The target was the N-terminal MTTase domain of MtaB, the threonylcarbamoyladenosine tRNA methylthiotransferase of Chlamydia pneumoniae.

Target sequence: GTFKLVCLGCRVNQYEVQAYRDQLTILGYQEVLDSEIPADLCIINTCAVTASAESSGRHAVRQLCRQNPTAHIVVTGCLGESDKEFFASLDRQCTLVSNKEKSRLIEKIFSYDT

The starting design was a helical minibinder of 72 residues: STPYAREVKRLLKEITRLSKRPTPRNLRRMKRLIEKAEKLVKEEPMMESDRRILELAVRRNKRILRRLRAAQ

Predicted starting complex, target first:
Amino acid sequence: GTFKLVCLGCRVNQYEVQAYRDQLTILGYQEVLDSEIPADLCIINTCAVTASAESSGRHAVRQLCRQNPTAHIVVTGCLGESDKEFFASLDRQCTLVSNKEKSRLIEKIFSYDT
Amino acid sequence: STPYAREVKRLLKEITRLSKRPTPRNLRRMKRLIEKAEKLVKEEPMMESDRRILELAVRRNKRILRRLRAAQ
């Protein structure tokens, strides 16, 4: 399969995204770097502590949905915990992973394959 | 990561490469490499975070091999 990673906000999120990249590579996934090429899996890591950052996070999720019409969309970080109305408004089901579960995010989303 | 975890990662990379050209020879090699990886993950010391993700990868590749063999 193929994947995209989007990191919004702080540099701490970049370390987490690199771990996801490494784990997905172990699972045989290949990263798609061209935004115009759809992927099978998209993970977006948000750091939305202000209203402006929340709006940017929502925009990024919508853009991922448009660019990746059949992808499994996984959202983690502050946005994923707080905005059920936004996610209900999407014409897509997203997997939301809380900040407490981020360290095992890949294990969580692939657990049904065991 | 430990030397055993690094070896399992190396085996998984080769297994993935072979799965892209699923000839009968490549499928037999995949099986041998998956068995080797599985044994290392079960029996050798490594960090538990490595063990968890590597075990998942081994299980996933066992399913992939089964599907590729059924498509022969």

The site on the target combined hydrophobic helix residues (Ile26, Leu27, Ile106 and Phe110), a loop carrying Gly28 and Tyr29, and the charged Arg104, Glu107 and Asp113. All structures and binding changes were computed predictions, not laboratory measurements. Below, residues belong to the binder unless identified as the target's.

## Variant 1

Lys9Ala + Leu12Met + Arg69Glu changed both ends of the binder. In helix 1, Lys9 rested against target Ile26 and Leu12 grazed it, while Arg69 in helix 3 had no lasting contact. Relative to the starting design, the predicted interaction was far weaker. No reliable binding pose emerged, and no single edit could be blamed.

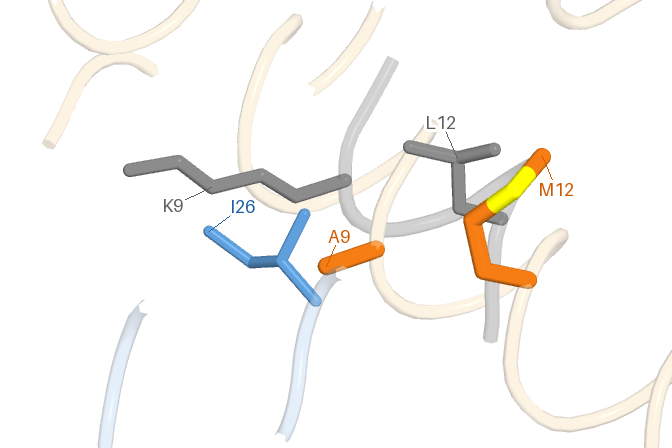
Lys9Ala + Leu12Met beside target Ile26, with old side chains in gray, new ones in orange and target residues in blue. Each close-up shows one of several predicted models, with close polar atoms joined by dashes; some don't hold up in repeat predictions, and the text doesn't count them.

## Variant 2

Leu12Met alone replaced the leucine that grazed target Ile26. The target was predicted to be held more tightly, and this became the running best. Met12 packed against target Ile26, perhaps because its longer, flexible chain reached further. Thr16 gained contact with target Gly28, Ile53 with target Ile106 and Arg63 with the backbone of target Thr114, although Arg60 lost its hydrogen bond to target Tyr29.

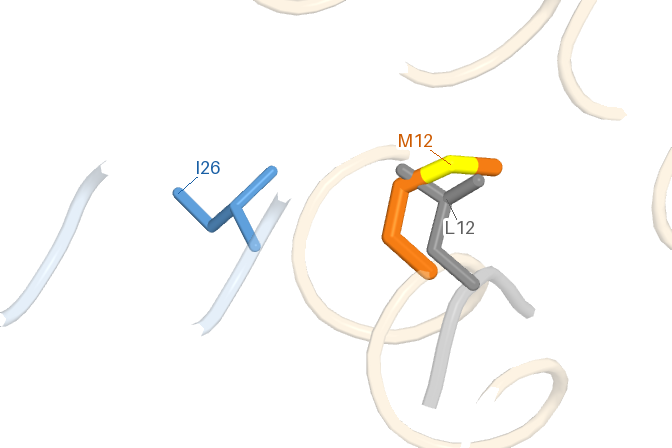
Leu12Met beside target Ile26.

## Variant 3

Lys9Arg + Lys20Arg + Arg59Lys preserved every charge. Lys9 lay against target Ile26, Lys20 brushed target Gln30, and Arg59 had no steady partner. The modelled result was a large regression from the running best. The new residues behaved like the old, while Arg60 regained its bond to target Tyr29 and Ile53 lost target Leu27. These small shifts did not explain the drop.

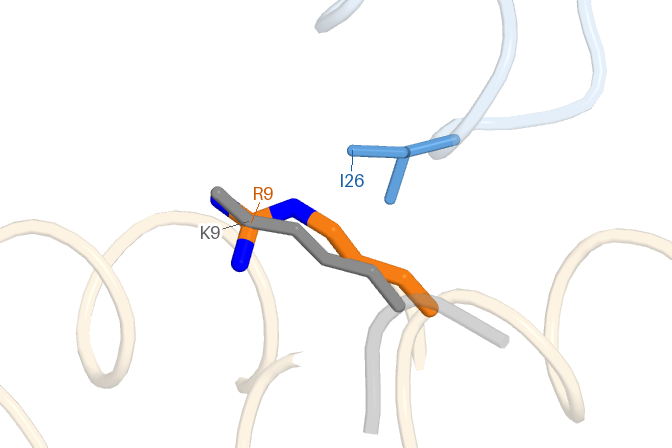
Lys9Arg beside target Ile26.

## Variant 4

Thr16Tyr + Arg60Leu altered a helix 1 contact with target Gly28 and a helix 3 contact with target Phe110. Interaction was predicted to be strongly disfavoured. The binder could not be placed with confidence. Tyrosine may have crowded the target loop, or leucine may have lacked arginine's reach and polar tip.

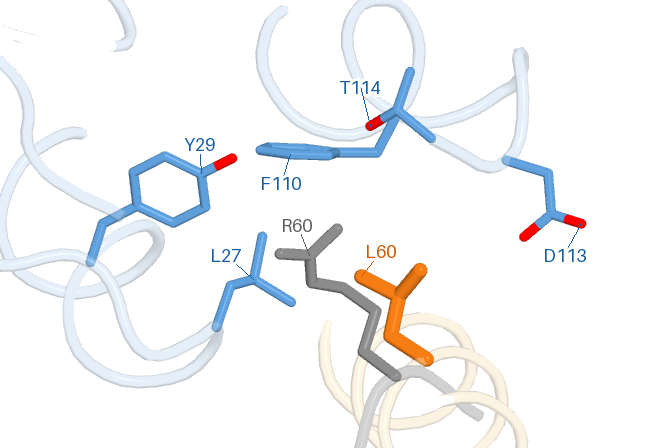
Arg60Leu among target Leu27, Tyr29, Phe110 and Asp113.

## Variant 5

Met12Trp + Arg52Trp replaced the methionine on target Ile26 and a helix 3 arginine that lay against target Arg104 and formed a salt bridge with target Glu107. The pair severely impaired predicted binding. No dependable pose remained, plausibly because tryptophan could not form the salt bridge or was too bulky at either position.

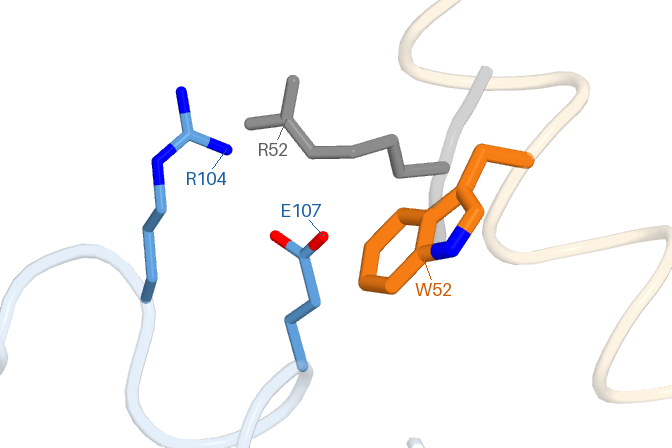
Arg52Trp with target Arg104 and Glu107.

## Variant 6

Ile53Arg + Leu56Val changed the hydrophobic face of helix 3, where Ile53 touched target Gln23, Leu27 and Ile106, and Leu56 touched target Leu27 and Phe110. The prediction placed it far below the running best. Its position on the target became uncertain. Burying a charge at 53 and shortening the side chain at 56 could each have spoiled the packing.

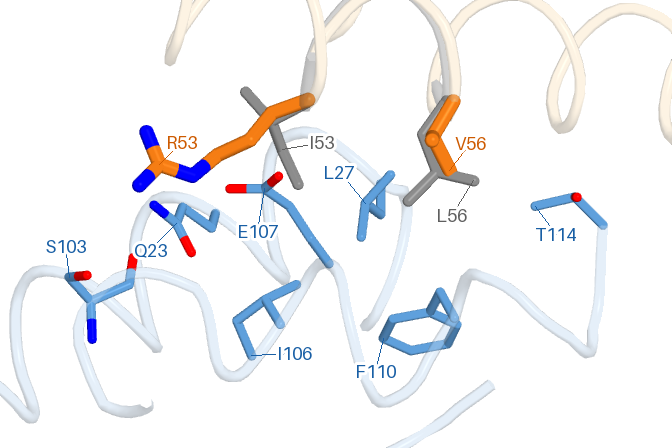
Ile53Arg + Leu56Val laid onto the earlier pose, with target Gln23, Leu27, Ile106 and Phe110.

## Variant 7

Leu56Tyr + Arg60Trp put aromatic rings at two positions touching target Phe110, with Leu56 also meeting target Leu27. Relative to the running best, the edits made the computed interaction much weaker. No convincing complex formed in the prediction, possibly because large rings on successive helical turns did not fit.

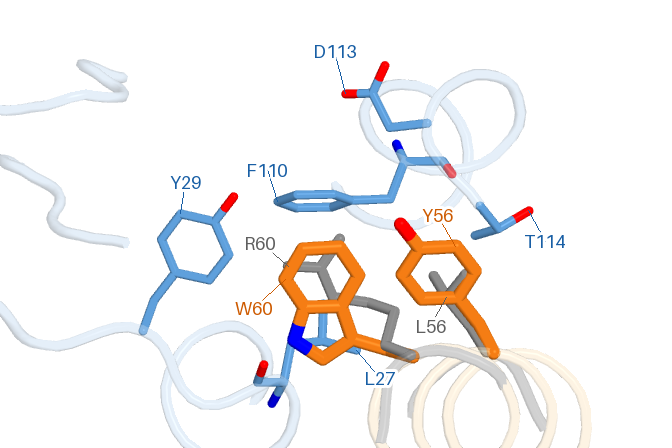
Leu56Tyr + Arg60Trp laid onto the earlier pose, with target Leu27, Tyr29 and Phe110.

## Variant 8

Arg25Lys changed a helix 2 residue with no regular target contact. The target was expected to be held about equally tightly, so the edit was not kept. Lys25 likewise found no partner, which probably explained the tolerance. Ile53 lost target Leu27 here too, suggesting that this loss alone did not account for variant 3.

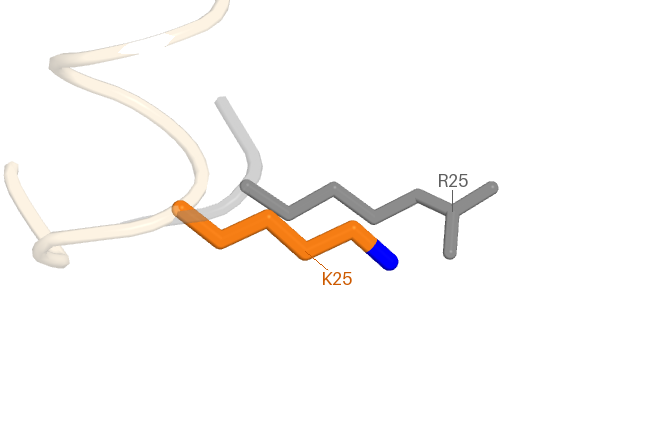
Arg25Lys, with no target residue near enough to draw.

## Variant 9

Ile53Gln + Leu54Tyr + Ala57Val clustered in helix 3. Ile53 sat against target Gln23, Leu27 and Ile106, Leu54 skimmed target Ile26, and Ala57 skimmed target Ile26 and Leu27. The predicted outcome was a major step back from the running best. The pose was unresolved. Polar glutamine may have suited the hydrophobic patch poorly, or the larger neighbours may have prevented close approach.

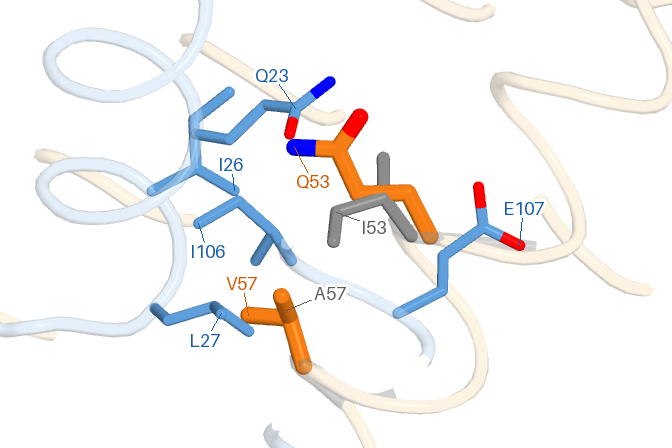
Ile53Gln + Ala57Val laid onto the earlier pose, with target Gln23, Ile26, Leu27 and Ile106.

## Variant 10

Arg60Trp alone replaced the arginine lying on target Phe110. Under this variant, the modelled interaction was disfavoured. Trp60 packed against target Leu27, Tyr29 and Phe110, but Ile53 lost target Leu27 and Arg63 lost its hydrogen bond to target Thr114. The added packing apparently did not make up for removing arginine. The milder decline also suggested that Leu56Tyr had contributed to the loss in variant 7.

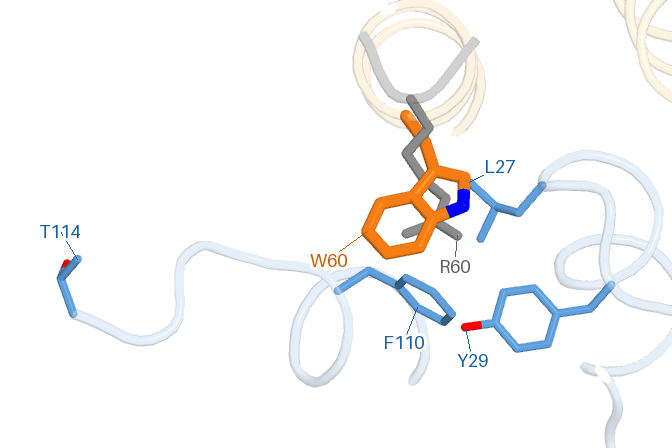
Arg60Trp among target Leu27, Tyr29, Phe110 and Thr114.

## Variant 11

Arg52Ile + Arg60Asn + Arg63Gln removed three positive charges from helix 3. Arg52 paired with target Glu107, Arg60 touched target Phe110, and Arg63 hydrogen-bonded to the backbone of target Asp113 and Thr114. The combination greatly impaired computed binding. No trustworthy pose was found, perhaps because shorter, neutral side chains could not engage the site's acidic edge.

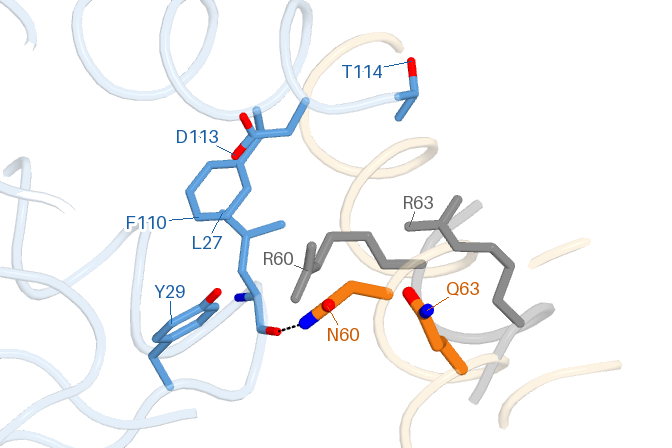
Arg60Asn + Arg63Gln near target Tyr29, Phe110, Asp113 and Thr114.

## Variant 12

Leu56Val + Arg60Pro changed the leucine against target Leu27 and Phe110 and the arginine against target Phe110. In the prediction it fell far below the running best. The binder had no clear placement. Proline lacks a backbone amide hydrogen and may have distorted helix 3, adding to any packing lost with valine.

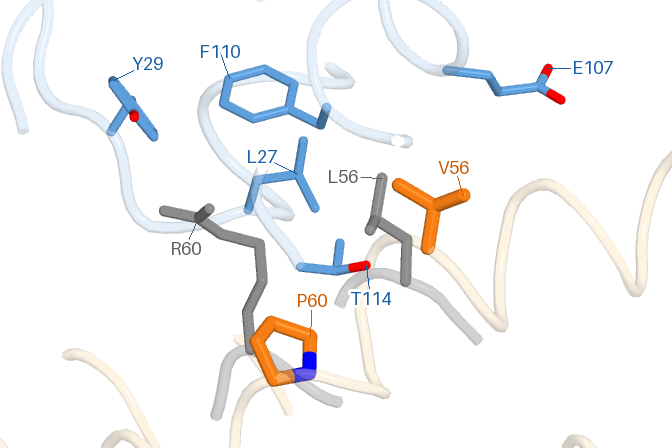
Leu56Val + Arg60Pro laid onto the earlier pose, with target Leu27, Tyr29 and Phe110.

## Variant 13

Arg52Lys kept the charge of the residue that paired with target Glu107 and lay against target Arg104. The predicted interaction was weaker than for the running best. Lys52 still touched target Glu107, but the salt bridge and the contact with target Arg104 were gone. Arginine's reach and flat guanidinium group therefore seemed to matter, even beside a like charge.

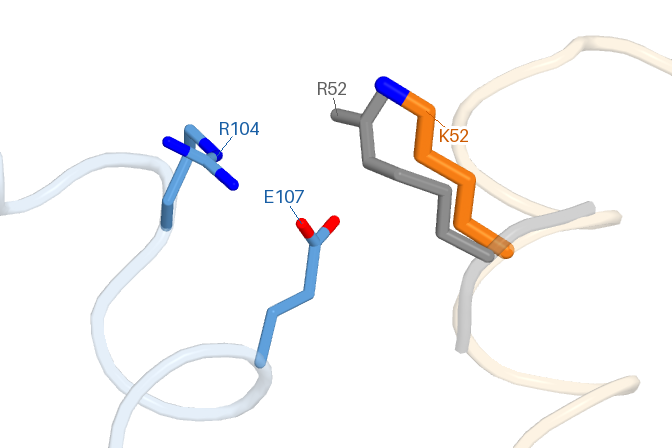
Arg52Lys with target Arg104 and Glu107.

## Variant 14

Lys13His + Asn61His changed residues in helices 1 and 3 that had no consistent target contact. The target was predicted to be held more tightly, and both edits joined Met12 in the running best. His13 packed against target Thr25, and His61 hydrogen-bonded to the backbone of target Ile26. Arg60 regained its bond to target Tyr29, while Thr16 lost target Gly28 and Ile53 lost target Leu27. Either histidine could have helped by widening the interface.

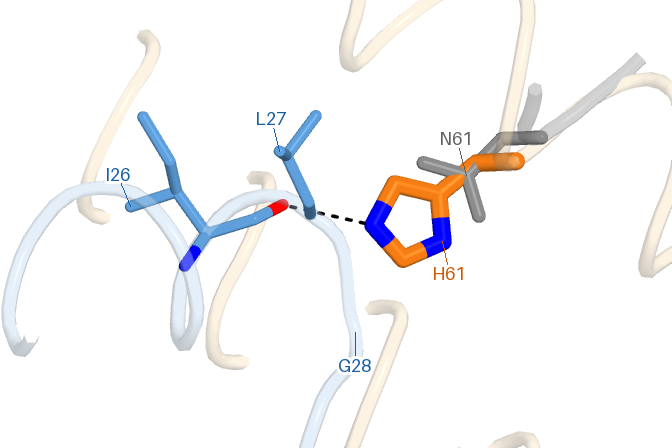
Asn61His beside target Ile26, Leu27 and Gly28.

## Variant 15

Lys9Gln + Arg52Leu + Arg60Val replaced the lysine on target Ile26, the arginine paired with target Glu107, and the arginine now hydrogen-bonded to target Tyr29 and the backbone of target Leu27. The computed result was a steep regression. No reliable complex emerged. Leucine and valine could not reproduce the arginines' polar bonds, a likely cost, though Lys9Gln may also have contributed.

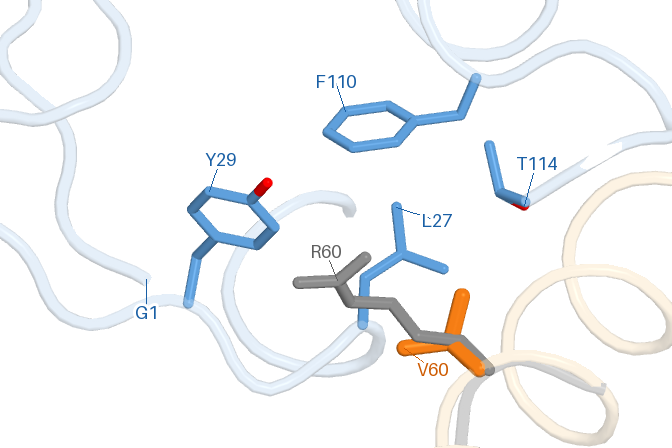
Arg60Val laid onto the earlier pose, with target Leu27, Tyr29 and Phe110.

## Variant 16

Leu56Arg changed only the leucine seated against target Leu27 and Phe110. Interaction was heavily disfavoured in the prediction. The binder lost its defined pose, probably because a long, charged side chain was costly to bury against these hydrophobic residues.

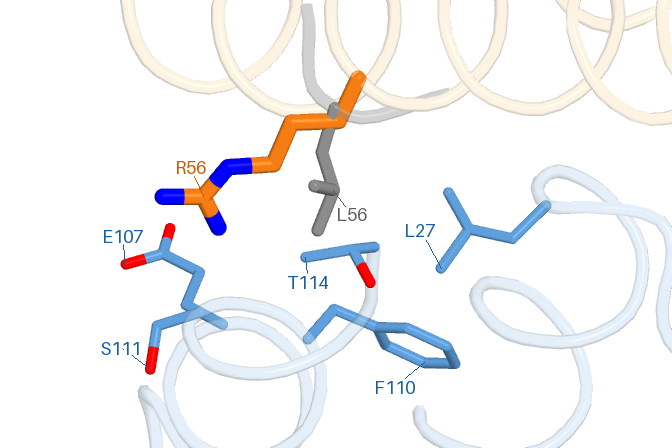
Leu56Arg among target Leu27, Glu107 and Phe110.

## Variant 17

Arg17Lys + Glu48Asp + Arg59Lys made conservative swaps in helices 1 and 3, at positions without stable target contacts. They left predicted binding about the same and were not kept. Lys59 brushed target Thr114 and Arg63 gained packing against target Asp113, apparently to little effect. The tolerance of Arg59Lys here pointed towards Lys9Arg or Lys20Arg as the problem in variant 3.

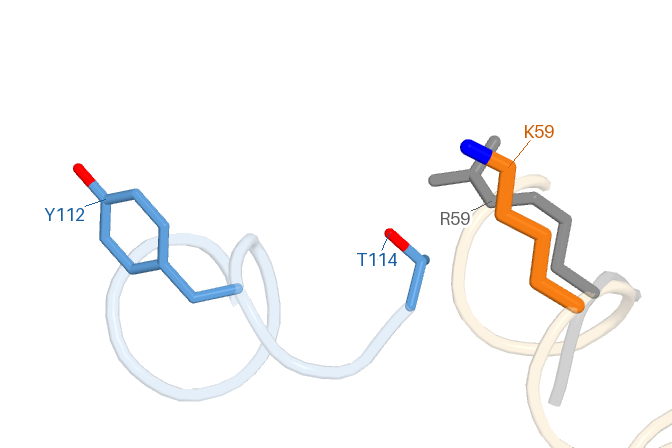
Arg59Lys near target Tyr112 and Thr114.

## Variant 18

Leu54Phe + His61Phe + Arg69Glu all lay in helix 3. Leu54 grazed target Ile26, His61 bonded to that residue's backbone, and Arg69 had no steady partner. The prediction placed this variant above the running best, and all three edits were kept. Phe54 packed against target Ile26, Phe61 covered target Leu27 and Gly28, and Thr16 regained target Gly28. Glu69 made no lasting contact, so aromatic packing was the likelier source of the gain, although no edit was tested alone.

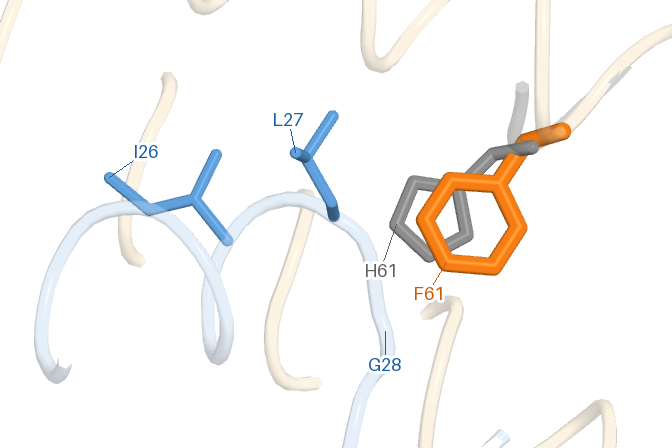
His61Phe beside target Ile26, Leu27 and Gly28.

## The final design and its lessons

The overall best was variant 18, carrying Leu12Met + Lys13His + Leu54Phe + Asn61Phe + Arg69Glu relative to the start. Its predicted binding was far better than the starting design's, and its interface was modelled with confidence.

Final sequence: STPYAREVKRLMHEITRLSKRPTPRNLRRMKRLIEKAEKLVKEEPMMESDRRIFELAVRRFKRILRRLEAAQ

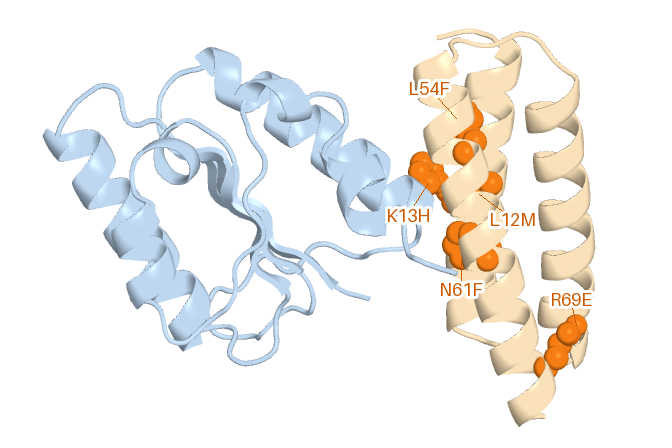
The final complex, with the target in pale blue, the binder in pale orange and side chains that differ from the start as orange spheres.

The predictions favoured a hydrophobic centre on helix 3, with Ile53 against target Gln23 and Ile106, Leu56 against target Phe110, and a small Ala57 against target Ile26 and Leu27. Around it they favoured arginines: Arg52 for target Glu107, Arg60 for target Tyr29 and Asp113, and, on less direct evidence, Arg63 for the backbone of target Asp113.

Predicted gains came with added contact along target Thr25 to Gly28, from positions that had made little or none. Methionine at 12 helped by itself, while histidine at 13 and phenylalanines at 54 and 61 were supported only in combinations. Lys9 seemed worth keeping, since every variant that changed it fared much worse, though always alongside other edits.

The predictions argued against a charge at 56, lysine at 52 and tryptophan at 60. Combined edits also cautioned against polar residues at 53, resizing Leu56, proline within helix 3 and stripping away the interface arginines.